# A nanobody against a PaaI family thioesterase

The target was a PaaI family thioesterase from Hyphomicrobiales.

Target sequence: MSADIIPKGFKAFPHQEGYMALNGPYYLKDLGDGNFEYGFPSDDRHTNPNGVLHGGALFSFADSFLGHMIVTATGRHCATVTVTTEFVASAQAGSWIEGTAEIKKLTGRMAFINAEVSCKGELMLAVTGVFRLFGDV

Starting nanobody: EVQLVESGGGLVQPGGSLRLSCAASDYDIINNFNGWYRQAPGKGREFVAAIFEDDDTSYADSVKGRFTISRDNSKNTVYLQMNSLRAEDTAVYYCAALDVGPRSRFYWGQGTQVTVSS

In silico complex, binder last:
């Protein structure tokens, strides 16, 4: 497995422990305007029995970067309430997997956020998330 | 179109105070998320403080107890009161608003410079 497919400007998430360490490492690129691009280099750990990337691995990546964007924007811890995903395409292990997110609404207790996961410009996951906000970080 | 204009930055001695203002035009910010962020030279933009739609507030650890975010609905303006300023607070400060119109997105001001030095 090689990290050579990581695009320029991406850096590893600062804290990747627990489940994220199992599926990661995950990367981010700070676009400088409050937005981010996210990604990870996929490998055989992320495949299903048919040899393509497992939907659960992609889902876990999305859940993680949604949390990162919310925490970065609000300064609060968050926890997943609902993440709904349409799985619309697969990719092969060894591909750079990309994620983007867009916060739709923030209250003191809730964040509503959308995301897309893609590979080589083709959509893989369309994601809608609801997160609970609590405690300053 | 939504426009945010920051003001109130400047040069101040350590231990001093400044009040930043973020005035919104062509948009009512009273029901939106508003935040202050800062960017020091050579560093990324970092969260400072936020006020939520329900008036709850959040602060970065580095500014808790020294900075206070507030807003005045009658003036469509968000404020950041900065007390006990330190050299580490030197940065360009940006305000942001989450516009929940037909397409939700963050809008950013141009920034205002805060310099804390003796």
């Amino acid at each position: 497995m090689s990290a050579d497919i990581i695009p320029k400007g991406f850096k590893a998430f600062p804290h990747q422990e627990g489940y994220m360490a199992l599926n990661g490492p995950y990367y981010l690129k700070d676009l400088g305007d409050g937005n981010f691009e996210y990604g990870f280099p996929s490998d055989d750990r992320h495949t299903n029995p048919n040899g393509v990337l497992h939907g659960g691995a992609l889902f876990s990546f999305a859940d993680s970067f949604l949390g990162h964007m919310i925490v970065t924007a609000t300064g609060r811890h968050c926890a997943t309430v609902t993440v709904t995903t349409e799985f619309v395409a697969s990719a092969q292990a060894g591909s750079w997997i990309e994620g983007t997110a867009e916060i739709k609404k923030l209250t003191g207790r809730m964040a509503f956020i959308n995301a897309e996961v893609s590979c080589k410009g083709e959509l893989m996951l369309a994601v809608t998330g609801v997160f609970r906000l609590f405690g300053d970080v | 179109e939504v426009q945010l204009v920051e003001s109130g930055g400047g040069l101040v001695q350590p231990g001093g105070s400044l009040r930043l203002s973020c005035a919104a035009s062509d948009y009512d910010i009273i029901n939106n998320f508003n935040g202050w962020y800062r960017q020091a030279p050579g560093k990324g933009r970092e969260f400072v403080a936020a006020i939520f739609e329900d008036d709850d507030t959040s602060y970065a650890d580095s500014v808790k107890g020294r900075f206070t975010i507030s807003r005045d609905n009658s003036k469509n303006t968000v404020y950041l009161q900065m007390n006990s300023l330190r050299a580490e607070d030197t940065a360009v400060y940006y305000c942001a608003a989450l516009d929940v119109g037909p397409r939700s997105r963050f809008y950013w001001g141009q920034g205002t410079q805060v310099t804390v030095s003796s």

Nothing was measured in a laboratory: every structure and every outcome here was a computed prediction.

## CDR2, CDR3 and the target's Gly34 and Arg76 loops

The first design combined T57Y/F106W (numbered sequentially along the chain), and these swaps reinforced the predicted interaction. In the binder's CDR3, Phe106 had rested on target Ile103. The larger Trp106 lay against target Gly34 and Ala73 and hydrogen-bonded to the Gly34 backbone, which an indole NH can do and a phenyl ring cannot. In CDR2, Tyr57 only grazed target Arg76 and Asp136, giving up the backbone hydrogen bond that Thr57 had made to Arg76. The tryptophan offered the more visible explanation, but neither swap was tested alone. Both were carried forward in the parent sequence, the basis for further swaps.

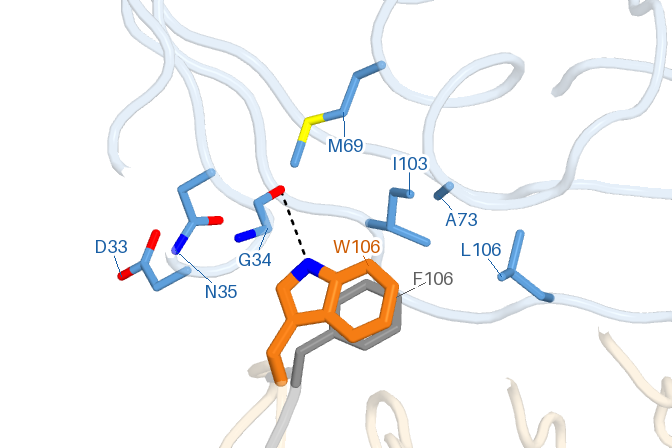
F106W near target Gly34, Ala73 and Ile103, with the old side chain in gray, the new one in orange and target residues in blue. Here and below, any dashes link polar atoms that lie close in one sampled model; some don't hold up in repeat predictions, and the text doesn't count them.

The Y57V/W106Y variant was predicted to engage the target far less strongly than the parent sequence did, and was set aside. Binder Tyr106 still covered target Gly34 and Ala73 but lacked the hydrogen bond, suggesting that its hydroxyl could not stand in for the indole NH. Val57 recovered the backbone bond to target Arg76, and binder Ser58 and Tyr59 gained hydrogen bonds to target Asp136, without making up the difference.

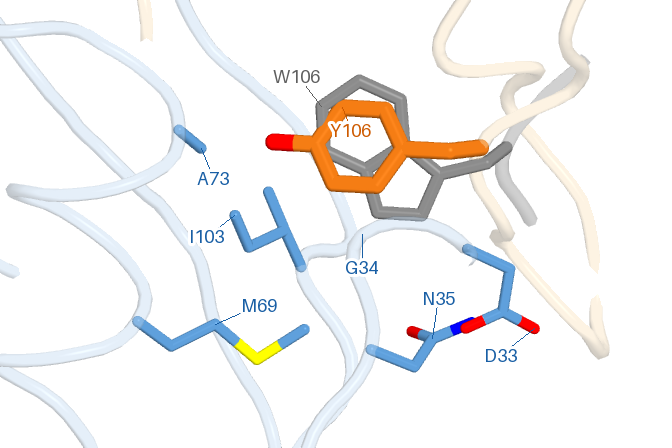
W106Y beside target Gly34, Ala73 and Ile103.

The computed outcome of D54S/R105A was a greatly destabilized complex, with no reliable placement of the binder. In the parent sequence, Asp54 had only brushed target Gly108, and Arg105 had made no lasting contact. Each swap removed a charge, but these sparse contacts did not explain so large a loss.

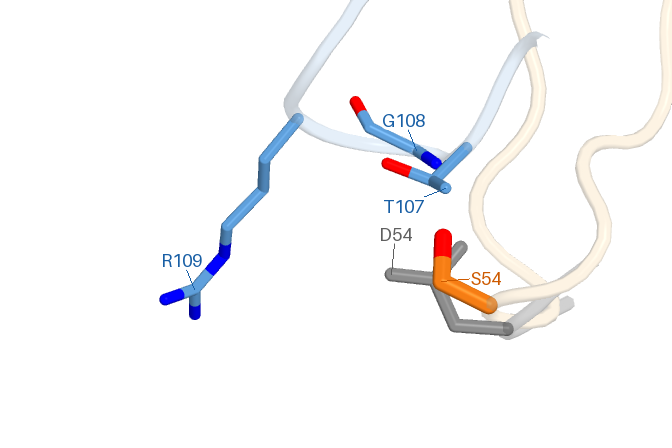
D54S laid onto the parent pose, near target Thr107, Gly108 and Arg109.

The S58R/S104D variant was expected to bind much more weakly than the parent sequence, and its position on the target was uncertain. Both serines had been well used. Binder Ser58 had hydrogen-bonded to the backbone of target Thr74 and leaned on Arg76, while binder Ser104 had touched target Glu102 and bonded to Lys104 and the Ile103 backbone. An arginine near target Arg76 and an aspartate near target Glu102 could each have met repulsion from a like charge.

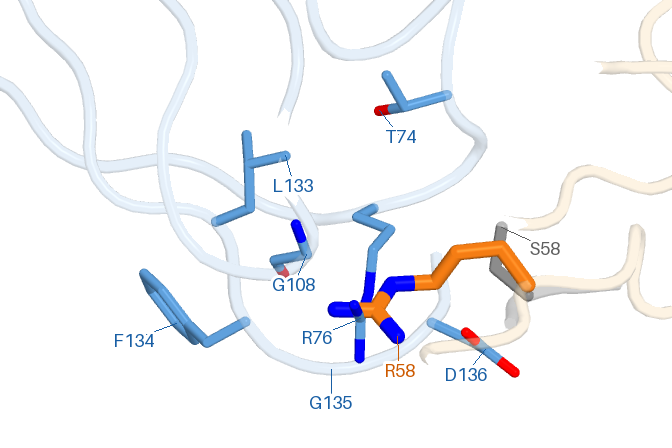
S58R laid onto the parent pose, among target Thr74, Arg76, Leu133 and Asp136.

## The target's Ile103–Gly108 segment

The N31A/N32D variant was modelled as a far poorer binder and dropped. Both CDR1 asparagines had made glancing contact with target Lys105. Ala31 had no steady partner, whereas Asp32 formed a salt bridge with that lysine. Elsewhere, however, binder Trp106 lost both its hydrogen bond and its packing with target Gly34. A surface salt bridge often gains little once the cost of shedding water is paid, and this one may not have offset the disturbance in CDR3.

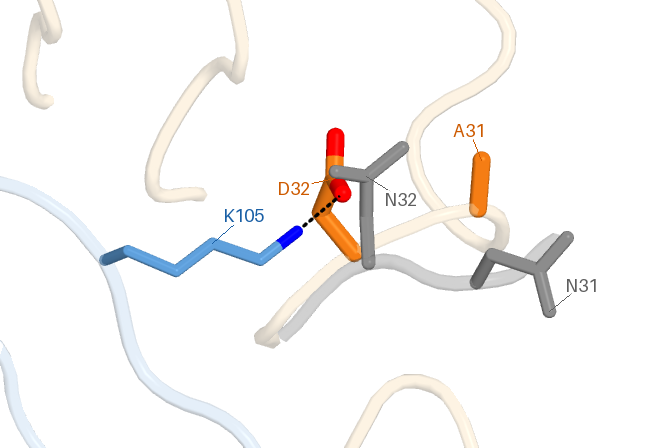
N31A/N32D beside target Lys105.

With F52L/D54S, the predicted interaction was severely undermined, and no dependable binding geometry emerged. Binder Phe52 had spanned target Thr74, Arg76, Thr107, Gly108 and Leu133. Leucine is also hydrophobic, but it may have lacked the broad, flat face needed to cover this patch. The accompanying D54S, at the edge of target Gly108, had already appeared in an unfavorable design, so the leucine could not be blamed alone.

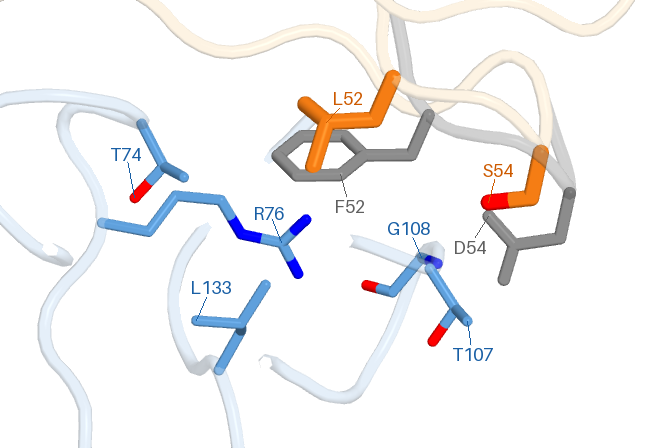
F52L/D54S with target Thr74, Arg76, Thr107, Gly108 and Leu133.

The D54E/L98Y variant engaged the target far less strongly in the prediction than the parent sequence did. Binder Leu98 had lain against target Ile103 and Leu106. Tyr98 stayed on Ile103 and hydrogen-bonded to its backbone but left Leu106, while binder Glu54 lost the light touch on target Gly108. The loss of hydrophobic contact or the longer acid could have been responsible, and the added hydrogen bond did not compensate.

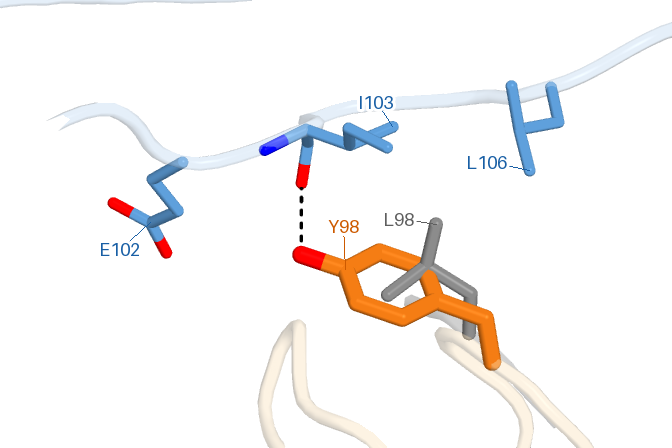
L98Y against target Glu102, Ile103 and Leu106.

The modelled effect of F33E/S58G was to destabilize the complex sharply, leaving the binder's location unresolved. Binder Phe33 had sat against target Leu106, a nonpolar neighbor poorly suited to a carboxylate. Glycine removed the side chain of binder Ser58, which had been in contact with target Thr74 and Arg76, and may also have loosened the backbone.

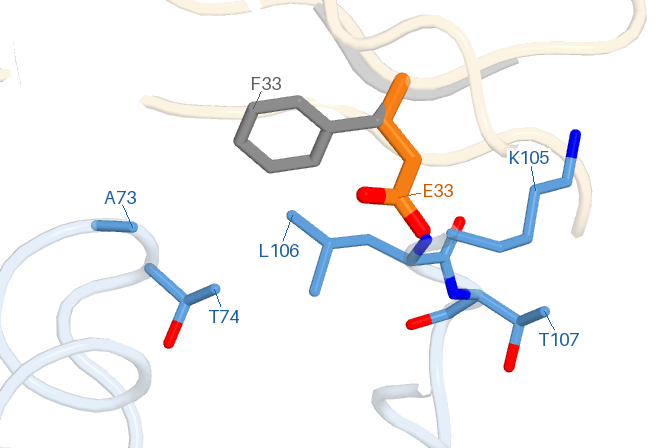
F33E laid onto the parent pose, near target Ala73, Thr74 and Leu106.

The F52Y/V100F variant was expected to show stronger binding than the parent sequence. Binder Tyr52 kept an aromatic ring on target Thr74, Thr107 and Gly108, exchanged Leu133 for Leu106, and now hydrogen-bonded to Arg76. In CDR3, Val100 had made no steady contact, but Phe100 reached across target Lys104, Lys105 and Leu106, where the hydrocarbon stems of the lysines could support a ring.

Nearby binder residues also joined in: Asp54 met target Thr107, Asp56 met target Gly108, and the Pro102 backbone bonded to target Lys104. Binder Glu53 and Leu98 gave up their packing on target Thr107 and Leu106, respectively. Fuller coverage of this segment plausibly explained the gain, although the share of each swap was unknown. Both entered the parent sequence, joining T57Y/F106W.

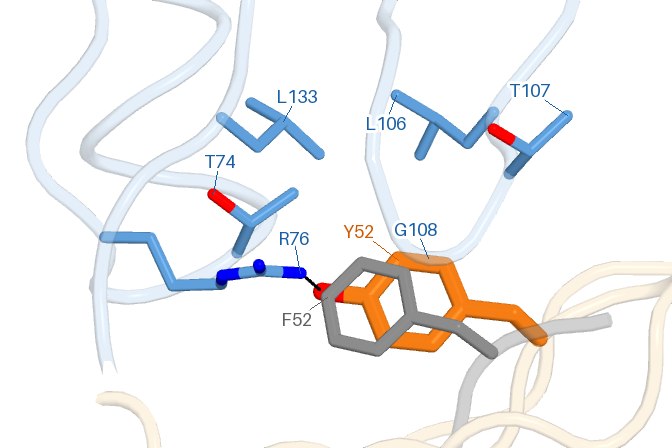
F52Y among target Thr74, Arg76, Leu106, Thr107, Gly108 and Leu133.

## Binder positions 57 and 58, beside target Arg76

The Y57I/S58N variant was predicted to bind far worse than the new parent sequence and was discarded. Binder Tyr57 had just reached target Val137, and Ile57 held no stable contact. Asn58 stayed against target Arg76 and added a hydrogen bond to the Thr74 backbone. Despite this and other new polar contacts, binder Phe33, Asp54 and Phe100 lost their packing on target Thr74, Thr107 and Lys104, respectively, which suggested a poorer fit across the site.

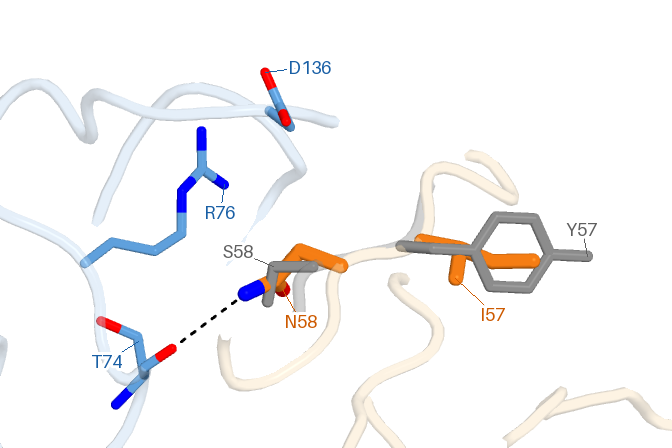
Y57I/S58N near target Thr74, Arg76 and Asp136.

Owing to F33Y/S58L, the computed interaction was badly weakened, and the binder could not be placed with confidence. Its Phe33 had contacted target Thr74 and Leu106, and its Ser58 had adjoined target Arg76. Both swaps added bulk, so crowding was a possible cause. Size was unlikely to be the whole story at position 58, however, since the design with glycine there had also fared poorly.

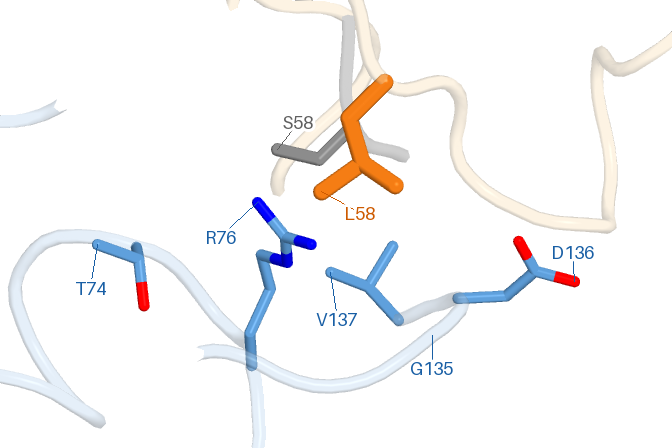
S58L with target Thr74, Arg76, Asp136 and Val137.

The Y57S/L98V variant was modelled as holding the target much less firmly than the parent sequence did. Ser57 traded the faint contact with target Val137 for a backbone hydrogen bond to target Arg76. The shorter Val98 no longer reached target Ile103, and binder Phe33 and Asp54 again lost their packing on target Thr74 and Thr107. Together with the tyrosine variant, this suggested that leucine's intermediate size suited position 98.

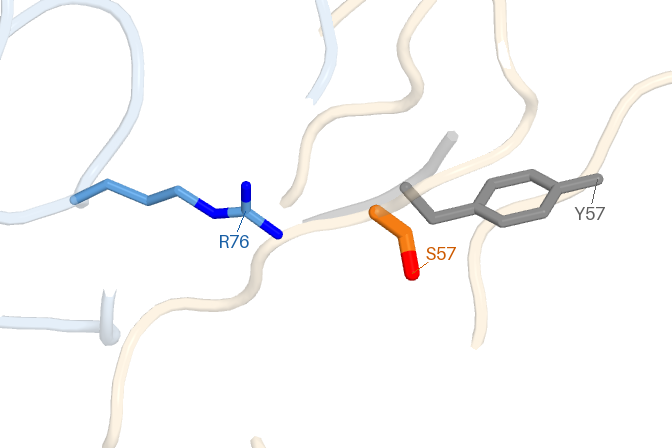
Y57S beside target Arg76.

## Binder positions 33 and 52, between target Thr74 and Leu106

The predicted result of F33P/Y57T was a much less stable complex with no well-defined arrangement. Proline removed the binder ring that had bridged target Thr74 and Leu106, and its constrained backbone may have reshaped CDR1. Y57T merely restored the starting residue at a lightly contacting position, which made proline the likelier cause, though not a proven one.

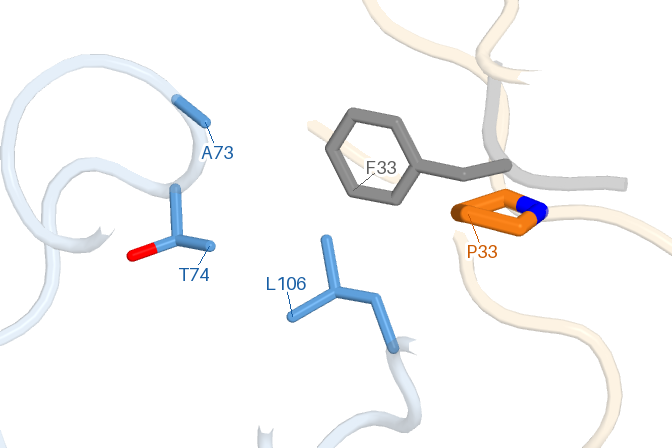
F33P facing target Ala73, Thr74 and Leu106.

For Y52H/R103Q, the expectation was far weaker binding than that of the parent sequence, and no trustworthy pose was found. Binder Arg103 had only skimmed target Glu102, whereas Tyr52 had covered target Thr74 and Leu106 through Gly108 while bonding to Arg76. Histidine's smaller, more polar ring probably could not do both jobs, although the lost arginine charge might also have mattered.

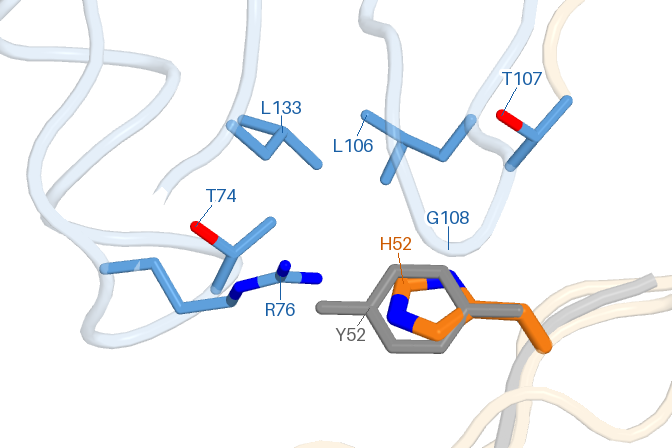
Y52H laid onto the parent pose, among target Thr74, Arg76, Leu106 and Gly108.

The Y52W/Y57M variant bound far worse in the prediction and was not kept. Binder Trp52 covered the same patch as tyrosine and extended to target Leu133, but it lay against Arg76 without the hydrogen bond. Met57 bonded to that arginine through its backbone, replacing a marginal contact with target Val137. Meanwhile, binder Asp54 lost its hold on target Thr107 and Gly108, and binder Asp56 left Gly108. The bulky indole may have gained its own contacts at the expense of its CDR2 neighbors.

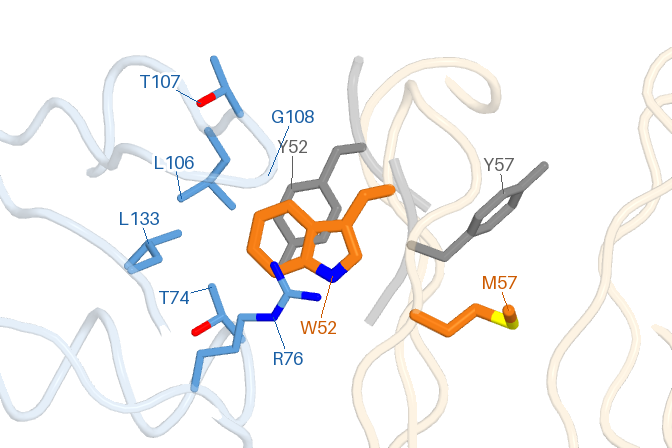
Y52W/Y57M with target Thr74, Arg76, Thr107, Gly108 and Leu133.

Due to F33A/D56G, the modelled interaction was strongly undermined. Binder Ala33 still touched target Leu106 but fell short of Thr74. Binder Asp56 had rested on target Gly108 and formed a salt bridge with Arg109, whereas Gly56 managed only a slight contact with target Val137. Binder Phe100 also slipped off target Leu106, and binder Ser104 lost a hydrogen bond to target Glu102 while gaining contacts with Lys104. Lost packing and lost charge pairing could both have contributed.

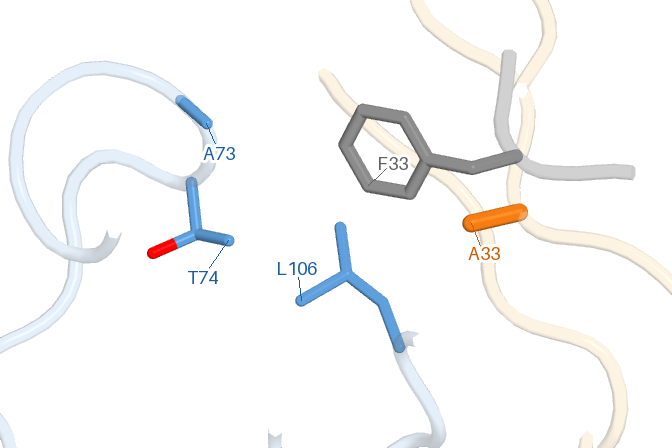
F33A near target Ala73, Thr74 and Leu106.

The F33Y/D54E variant was computed to engage the target far less strongly than the parent sequence did, although both swaps were chemically conservative. Binder Tyr33 remained on target Leu106 and bonded to the Ala73 backbone, but left Thr74. Binder Asp54 had fitted against target Thr107 and hydrogen-bonded to the Gly108 backbone, and Glu54 kept neither contact. With the charge unchanged, the acid's reach appeared to matter for those contacts.

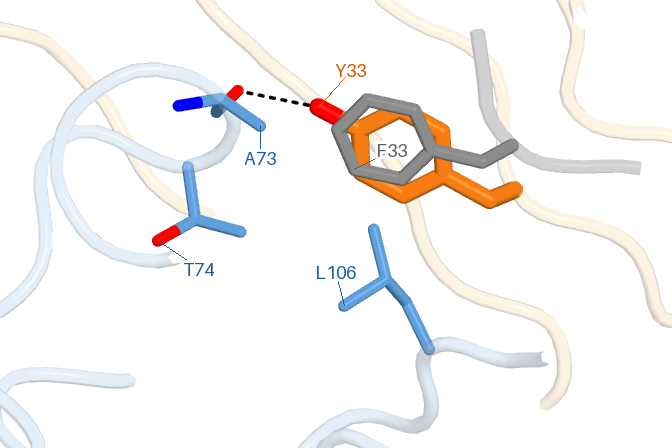
F33Y beside target Ala73, Thr74 and Leu106.

## The interface as a whole

The best design carried F52Y/T57Y/V100F/F106W. It was predicted to bind far better than the starting nanobody, with moderate confidence in its modelled interface.

Final sequence: EVQLVESGGGLVQPGGSLRLSCAASDYDIINNFNGWYRQAPGKGREFVAAIYEDDDYSYADSVKGRFTISRDNSKNTVYLQMNSLRAEDTAVYYCAALDFGPRSRWYWGQGTQVTVSS

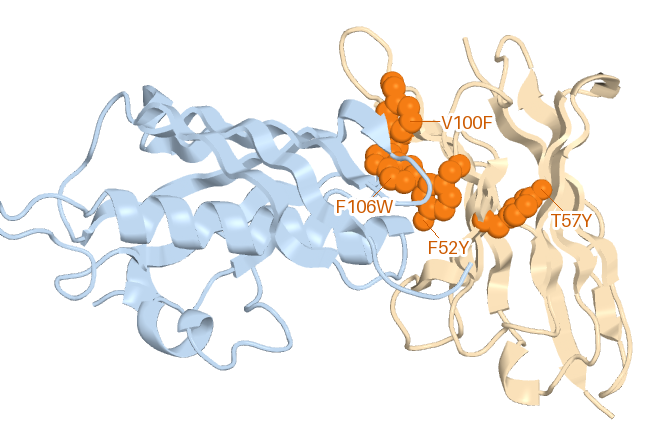
The whole final complex, with the target in pale blue, the binder in pale orange and the side chains changed by F52Y/T57Y/V100F/F106W as orange spheres.

The predictions favored a binder with aromatic side chains fitted to several patches: Phe33 on target Thr74 and Leu106, Tyr52 between target Arg76 and Leu106–Gly108, Phe100 along target Lys104–Leu106, and Trp106 on target Asp33, Gly34 and Ala73. The binder's Leu98 supplied a medium-sized hydrophobic contact with target Ile103. Its framework residues Tyr37, Phe47 and Trp108 also met the target but were never varied.

Around these, the predictions favored short polar side chains on the binder: Asp54 at target Gly108, Asp56 and Glu53 opposite target Arg109 and Lys105, Ser58 beside target Arg76, and Ser104 at target Glu102 and Ile103. Every design that replaced binder Tyr57 fared worse, which its slight contacts did not explain.

Because swaps always came in pairs, each of these preferences remained an inference. The predictions argued against removing or hydroxylating the binder's ring at 33, using leucine, histidine or tryptophan at 52, altering the acid at 54, replacing the serines at 58 and 104, or resizing the side chain at 98. They also argued against trading established packing for a single new hydrogen bond or salt bridge.